# A minibinder on the N-terminal helix of a BrnT toxin

The binder covered a short helix near the N-terminus of a BrnT family toxin from Pseudomonadota, along with the loop residues at either end. This surface combines small and branched nonpolar side chains with several charged ones. The binder, 65 residues long, lay against it with its first two helices. Nothing here was measured: the structures and the effects of mutations all came from a model that predicts structure.

Target sequence: MKITFDPAKNARNILERDLPFDLVANLDWDTAIAREDRRRDYGERRMQVLGLIGVRLHVAVVTYRDDAVHVISLRKANWKEVRWYDTARG

Starting binder: NEYAYALEIAAKAFVAAKRAGKISPKKAKRLSKKFEKQIDELEKGEYSKGSDGFEVFISFLQELQ

Predicted complex (target, then binder):
């Protein structure tokens, strides 16, 4: 899986959250749930992907490009998102 | 991009040192502000007009000692 990202956003996410964006390559895509991110008009279709990295659920905001997943943000899921994820999976 | 790579490596080292308790809270706050400035320069594309990724990396490493 090819991962791309804005280097400045990646550095900021490392500084603030200790989460390099290349961790998205380790996300369990088989059990991930994706939904459209409609919080703002981004001028492009952005997706929220809720998926496990290791034992912890994360939320990655991504957009799809020709040959890569472009990572816009990455953080740990909060308790409401974990509950939603568990319910959505059944 | 050598500047982006150097900044990524330095940020990882800083977070690791902070987690390990090897830098004071006061120094951690100052270095965080310095990182924010360098990240802003990367985002604006100003890093390529004279910045040396190696010098940026060395500067941050010296602060962590």
């Amino acid at each position: 899986m090819k991962i791309t990202f804005d280097p400045a956003k990646n550095a900021r996410n490392i500084l603030e959250r200790d989460l390099p964006f290349d961790l998205v390559a380790n996300l369990d895509w088989d059990t991930a749930i994706a939904r459209e991110d409609r919080r703002r008009d981004y001028g492009e279709r952005r997706m929220q992907v809720l998926g496990l990295i290791g034992v912890r659920l994360h939320v990655a905001v991504v957009t799809y490009r020709d040959d890569a997943v472009h990572v816009i943000s990455l953080r740990k899921a909060n308790w409401k998102e974990v509950r939603w994820y568990d319910t959505a999976r059944g | 991009n050598e500047y982006a790579y150097a900044l990524e490596i330095a940020a990882k080292a800083f977070v690791a040192a902070k987690r390990a308790g090897k830098i004071s809270p006061k120094k951690a706050k100052r270095l965080s502000k310095k990182f924010e400035k360098q990240i802003d320069e990367l985002e604006k594309g100003e890093y390529s007009k004279g910045s040396d990724g190696f010098e940026v990396f060395i500067s941050f490493l010296q602060e962590l000692q």

In the starting model, the binder's helix 1 ran along target P7, A11, I14 and L15, and its R19 formed a salt bridge with target D18. Helix 2 covered target P7, A8, A11 and L15, while its D40 and E43 paired with target R12. Each step applied script-chosen mutations, always in the binder, to the best design so far and was compared with that design.

## Helix 1 beside target I14 and D18

In step 1, K12S and V15Q, both in helix 1, increased predicted affinity. Binder K12 had rested on target I14 and P20, whereas serine only grazed I14. Binder V15 had made nonpolar contact with target I14, L15 and D18. Glutamine stayed against I14 and D18 and added hydrogen bonds to the backbone of I14 and L15. Carbonyls at the end of a helix often lack partners, so an amide plausibly suited this spot. Binder E8 also shifted away from the like charge of target D22, settling on P7, N10 and A11 with a hydrogen bond to N10. Both mutations were kept.

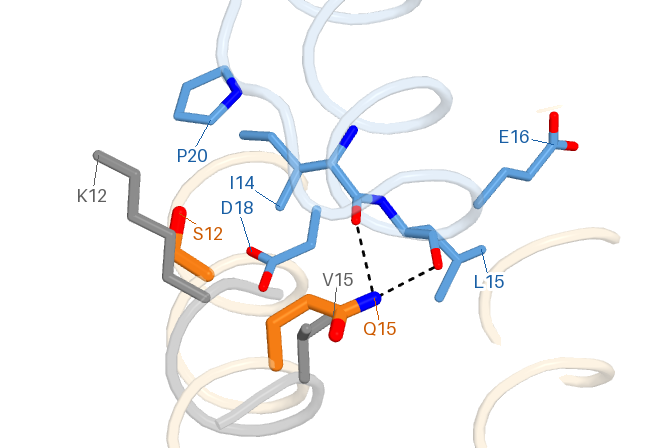
V15Q and K12S near target I14, L15, D18 and P20, with old side chains gray, new ones orange and target residues blue. Throughout, dashed lines are the polar contacts of just the one model drawn; the discussion ignores those that don't recur across predictions.

## Helix 2 and target R12

Step 2 put I39V, D40N, L42I and E43Q into helix 2, and the variant ranked lower. Binder I39 had covered target A11 and R12, and L42 had covered A8. Binder D40 and E43 had formed salt bridges with target R12, with E43 also reaching K9. The variant could not be placed reliably, but replacing both acids with neutral amides probably weakened its attraction to this basic patch.

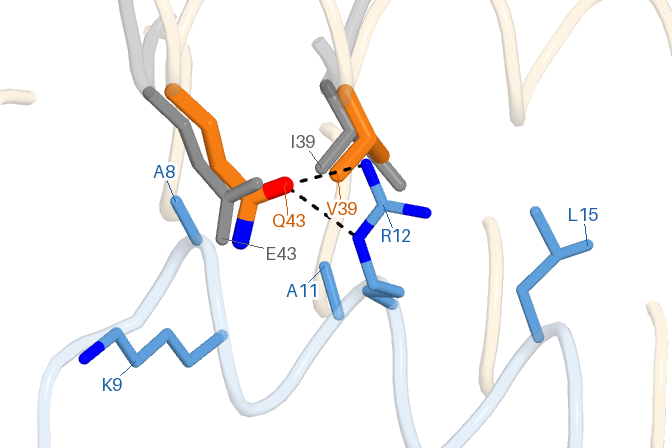
I39V and E43Q beside target A8, K9, A11 and R12.

Step 3 combined A4L and F14M in helix 1 with I39L and D40Y in helix 2, and predicted affinity fell sharply. Binder A4 had sat against target P7, and F14 against L15. No dependable binding position emerged. Leucine may have crowded P7, and tyrosine could not replace the charge that D40 had offered R12.

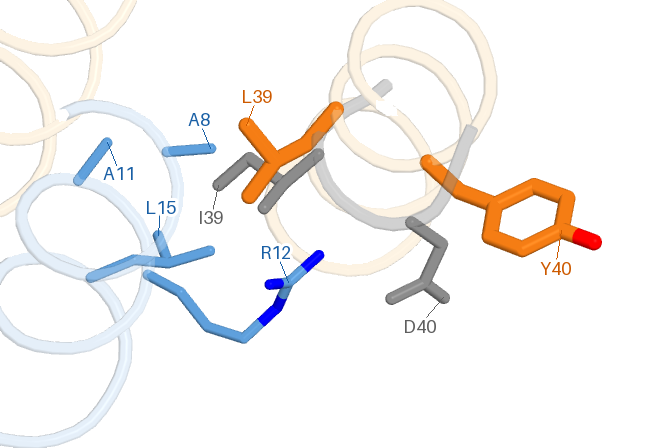
I39L and D40Y with target A8, A11, R12 and L15.

The helix 2 pair in step 4, D40N and E43R, was predicted to be very harmful. The model left the binder's position uncertain. Both acidic partners of target R12 were gone, and the new arginine would have faced target K9 and R12, making repulsion a likely contributor.

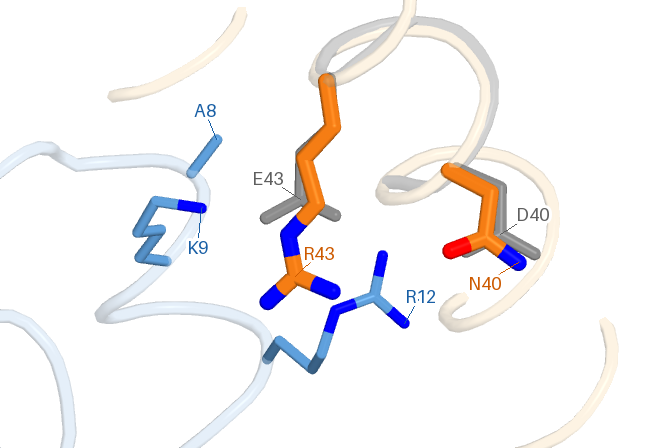
E43R and D40N, laid onto the earlier design's pose, near target A8, K9 and R12.

## Binder position 8 and the middle of the interface

With E8T and F14Y in helix 1, step 5 ranked lower. The shorter threonine only brushed target N10, A11 and I14, giving up the glutamate's packing and its hydrogen bond to N10. Tyrosine lay on target L15 as phenylalanine had. Binder Y5 also lost target P7, and E43 its salt bridge to K9. Looser packing at position 8 seemed the likelier cause, although the two mutations were not separated.

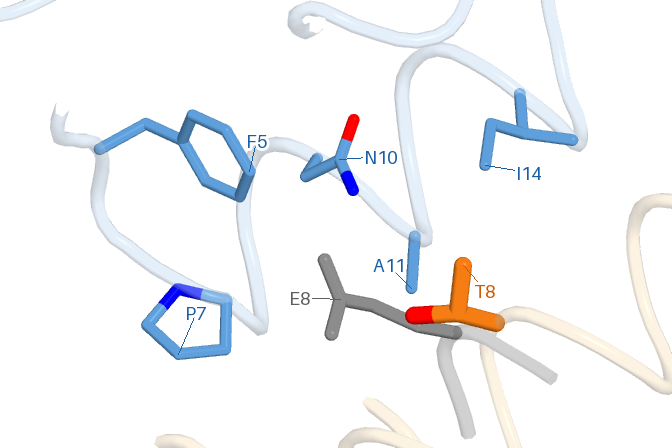
E8T among target F5, P7, N10, A11 and I14.

Step 6 brought E8S and Q15N to helix 1 and F35Y and I39F to helix 2, a set expected to hurt badly. No reliable complex was predicted. Serine and asparagine may have been too short to keep the contacts of binder E8 and Q15. Meanwhile, position 35 gained a hydroxyl beside the nonpolar target L15, and position 39 a bulky ring over target A11.

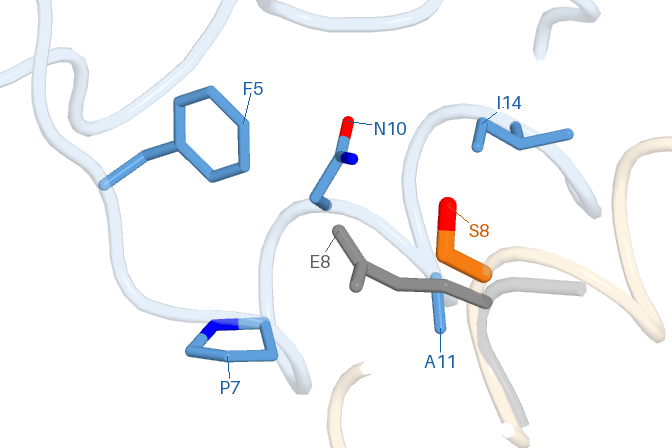
E8S, overlaid on the earlier design's pose, with target P7, N10, A11 and I14.

In step 7, E8Y and I39A, one on each contacting helix, greatly decreased predicted affinity. Both original residues had packed on target A11, and the variant found no convincing placement. A tyrosine ring may have been too large for position 8, while alanine would have left a gap over target A11 and R12.

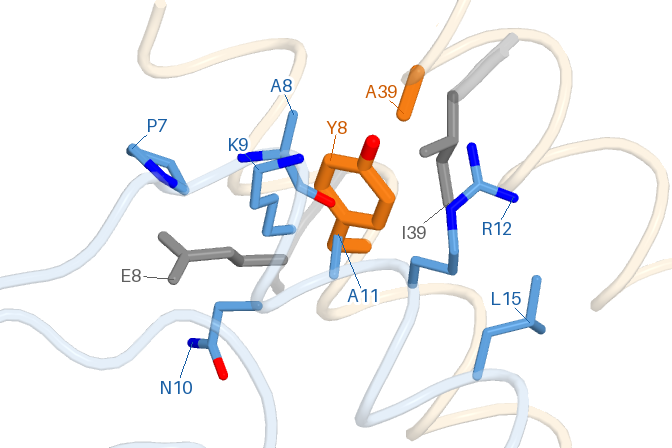
E8Y and I39A, placed on the earlier design's pose, around target P7, N10, A11 and R12.

Step 8 joined L7T, E8D and A11V in helix 1 to F35D in helix 2 and ranked far lower. Binder L7 had scarcely reached the target, but binder A11 had sat against target I14 and L15, where valine might not fit. Aspartate shortened position 8 and, at position 35, put a charge where a ring had covered target L15. With the binding position unresolved, these remained guesses.

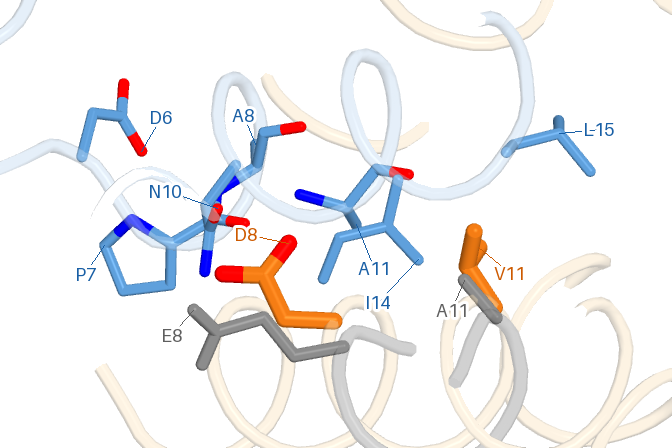
E8D and A11V, superimposed on the earlier design's pose, near target P7, N10, I14 and L15.

For step 9, E8K in helix 1 and E36P in helix 2 were predicted to be strongly harmful. The resulting complex was too uncertain to read. Binder E36 had sat near the like charge of target E16, but any relief from removing it came with a proline, which tends to disrupt a helix. Lysine also reversed the charge next to target P7 and N10.

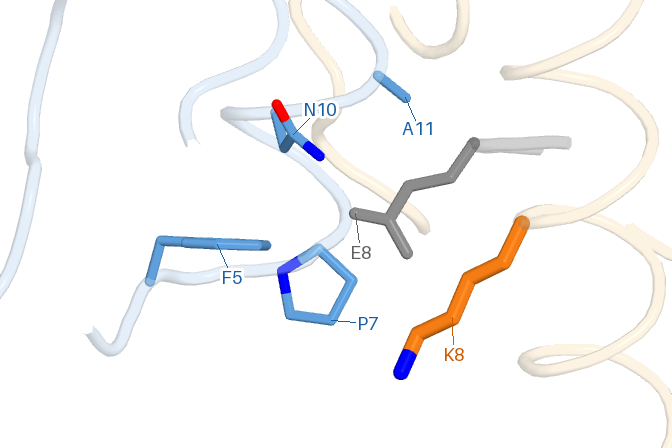
E8K, set onto the earlier design's pose, beside target F5, P7, N10 and A11.

## Around target L15

Step 10 paired Q15M in helix 1 with E36K in helix 2, and predicted affinity decreased. Methionine packed on target I14, L15 and D18 but could not donate the glutamine's backbone hydrogen bonds. Lysine removed the like-charge pairing with target E16 and leaned on L15. That looked favorable on its own, so the lost hydrogen bonds were the more plausible explanation.

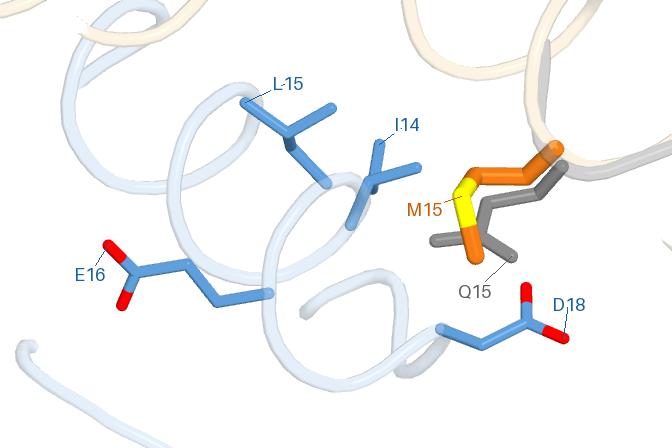
Q15M next to target I14, L15, E16 and D18.

F14R in helix 1 and I39T in helix 2, the mutations of step 11, were expected to hurt considerably. The model could not settle on a placement. Nonpolar side chains that had covered target L15, A11 and R12 became charged or polar, which probably made them more costly to bury.

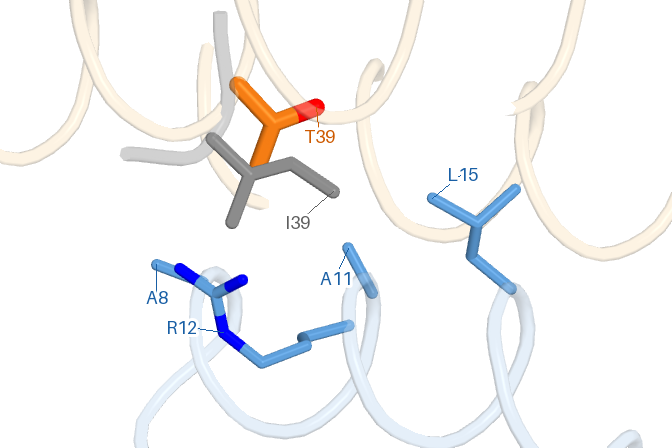
I39T, laid over the earlier design's pose, with target A8, A11, R12 and L15.

## From target P7 to L15

Step 12 introduced Y5F, L7I and E8M in helix 1 and S32P in helix 2, and the design ranked much lower. Binder Y5 and E8 had both packed on target P7, while L7 and S32 had been peripheral. No trustworthy pose remained to explain the result. Proline may have distorted helix 2, so the step said little about methionine at position 8.

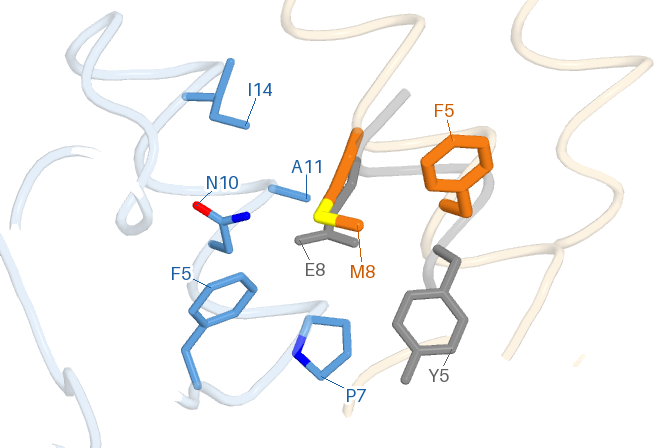
E8M and Y5F near target F5, P7, N10 and A11.

In step 13, E8I in helix 1 and F35L in helix 2 greatly increased predicted affinity. Isoleucine packed on target P7, N10 and A11, as glutamate had, but without the hydrogen bond. Leucine took over the contact with target L15, which binder I39 now reached too, while E43 lost its salt bridge to target K9. A branched nonpolar side chain may have filled position 8 better than the smaller, polar threonine, and without the cost of burying a charge. The gain could not be assigned to either mutation alone, and both were carried forward.

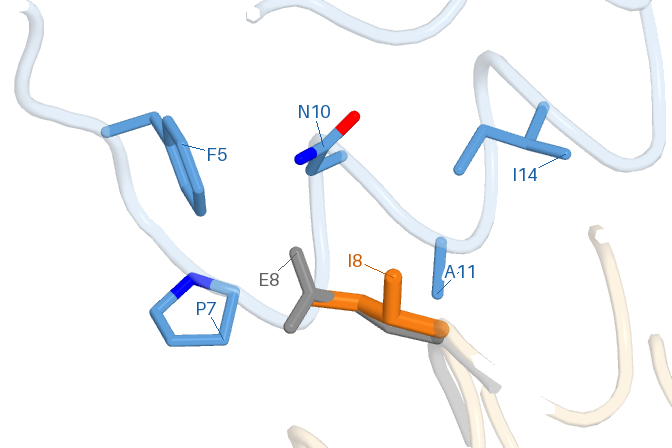
E8I among target F5, P7, N10, A11 and I14.

Step 14 made A4L and I8M in helix 1 and L35W and E36F in helix 2, which together were predicted to be highly harmful. The binder had no well-defined position. Extra bulk against target P7 and L15 may have kept the helices from lying flat, and flexible methionine may have matched the surface less well than isoleucine.

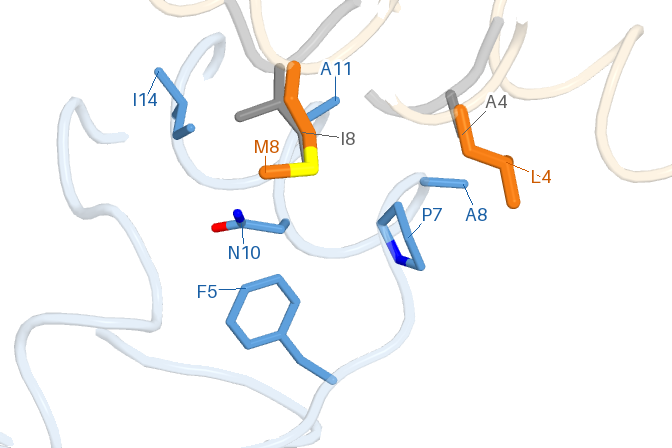
I8M and A4L beside target P7, A8, N10 and A11.

## The charged edges at target R12 and D18

With F14L, Q15Y and R19E in helix 1 and D40S in helix 2, step 15 ranked far lower. Its placement was unreliable, but the chemistry suggested several problems. Binder E19 would have faced target D18 with a like charge, and S40 could not form a salt bridge with target R12. Position 15 also lost its amide, and position 14 the ring that had covered target L15.

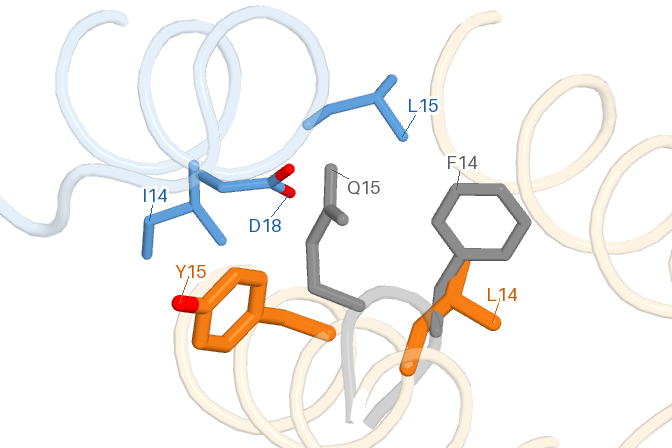
Q15Y and F14L with target I14, L15 and D18.

Step 16 combined A4E in helix 1 with D40Q in helix 2, and predicted affinity dropped steeply. Glutamate still packed on target P7, though it brought a charge to a nonpolar contact. Glutamine only skimmed target R12, and binder E43 left target A8. Binder E36 picked up a salt bridge with R12, which apparently did not compensate.

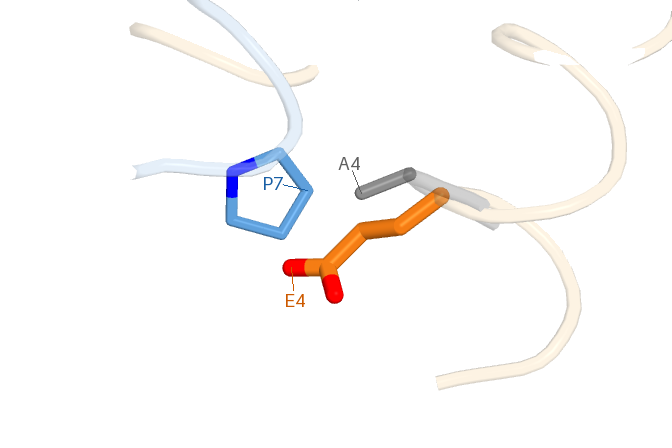
A4E against target P7.

The pair in step 17, Q15K in helix 1 and D40Y in helix 2, was expected to hurt severely. Lysine kept the backbone hydrogen bond to target L15 but lost the one to I14, and tyrosine hardly met target R12. Binder E36 again paired with R12, while binder A11 lost target L15 and E43 moved off A8 to pack on R12. Losing D40 was common to this step and the previous one, suggesting that the placement of the acid mattered.

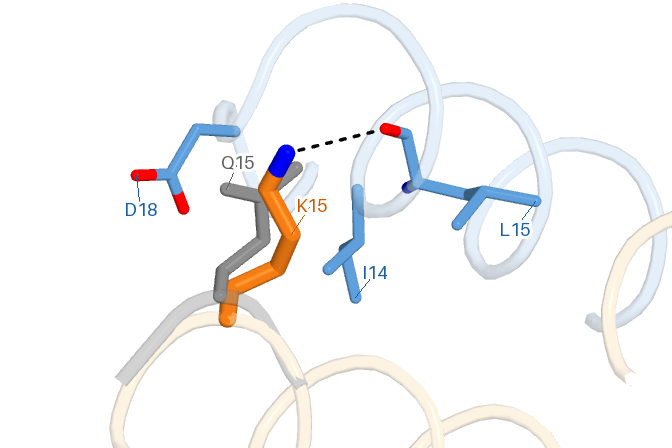
Q15K near target I14, L15 and D18.

## Helix 2 over target A8, and beyond

Step 18 made S32A and L42F in helix 2, K49P in the following loop and D52K in helix 3, and it ranked higher. Phenylalanine packed on target A8 as leucine had, perhaps covering it more broadly. Alanine, like serine, only grazed target L15, and positions 49 and 52 had no lasting contact before or after. Binder A11 gained contact with target A11, but I39 lost L15 and E43 came near the like charge of target D6. These contacts did not clearly explain the gain, which may have come from the binder's own fold. All four mutations were kept.

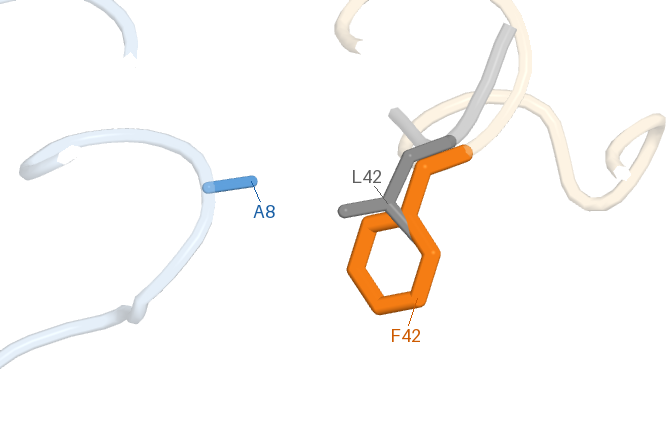
L42F against target A8.

## The whole interface

The design from step 18 was the best overall. It carried E8I, K12S, V15Q, S32A, F35L, L42F, K49P and D52K, ranked far higher than the start and had a confidently predicted interface.

Final binder: NEYAYALIIAASAFQAAKRAGKISPKKAKRLAKKLEKQIDEFEKGEYSPGSKGFEVFISFLQELQ

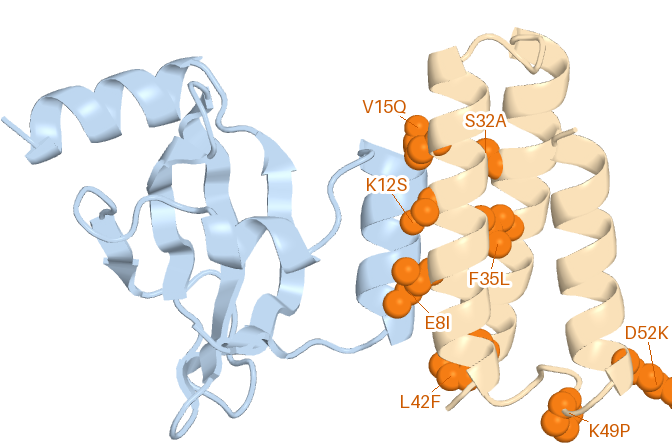
The final complex, with the target pale blue, the binder pale orange and side chains that differ from the start as orange spheres.

The predictions favored a closely fitted nonpolar center with polar partners at its edges, although no mutation was tested alone. In helix 1, that meant small alanines at binder positions 4 and 11, Y5 on target P7, and a branched I8 across target P7, N10 and A11. Binder F14 and L35 shared target L15, I39 covered target A8, A11 and R12, and F42 rested on A8. At the edges, the predictions favored an amide at binder position 15 for the backbone of target I14 and L15, a basic R19 for target D18, and acids at 40 and 43 for target R12.

The predictions argued against removing or reversing those charges, replacing Q15, and putting proline into helix 2. They also disfavored crowding binder positions 4 and 11, shrinking 8 or 39, and adding charge to the residues that cover target L15.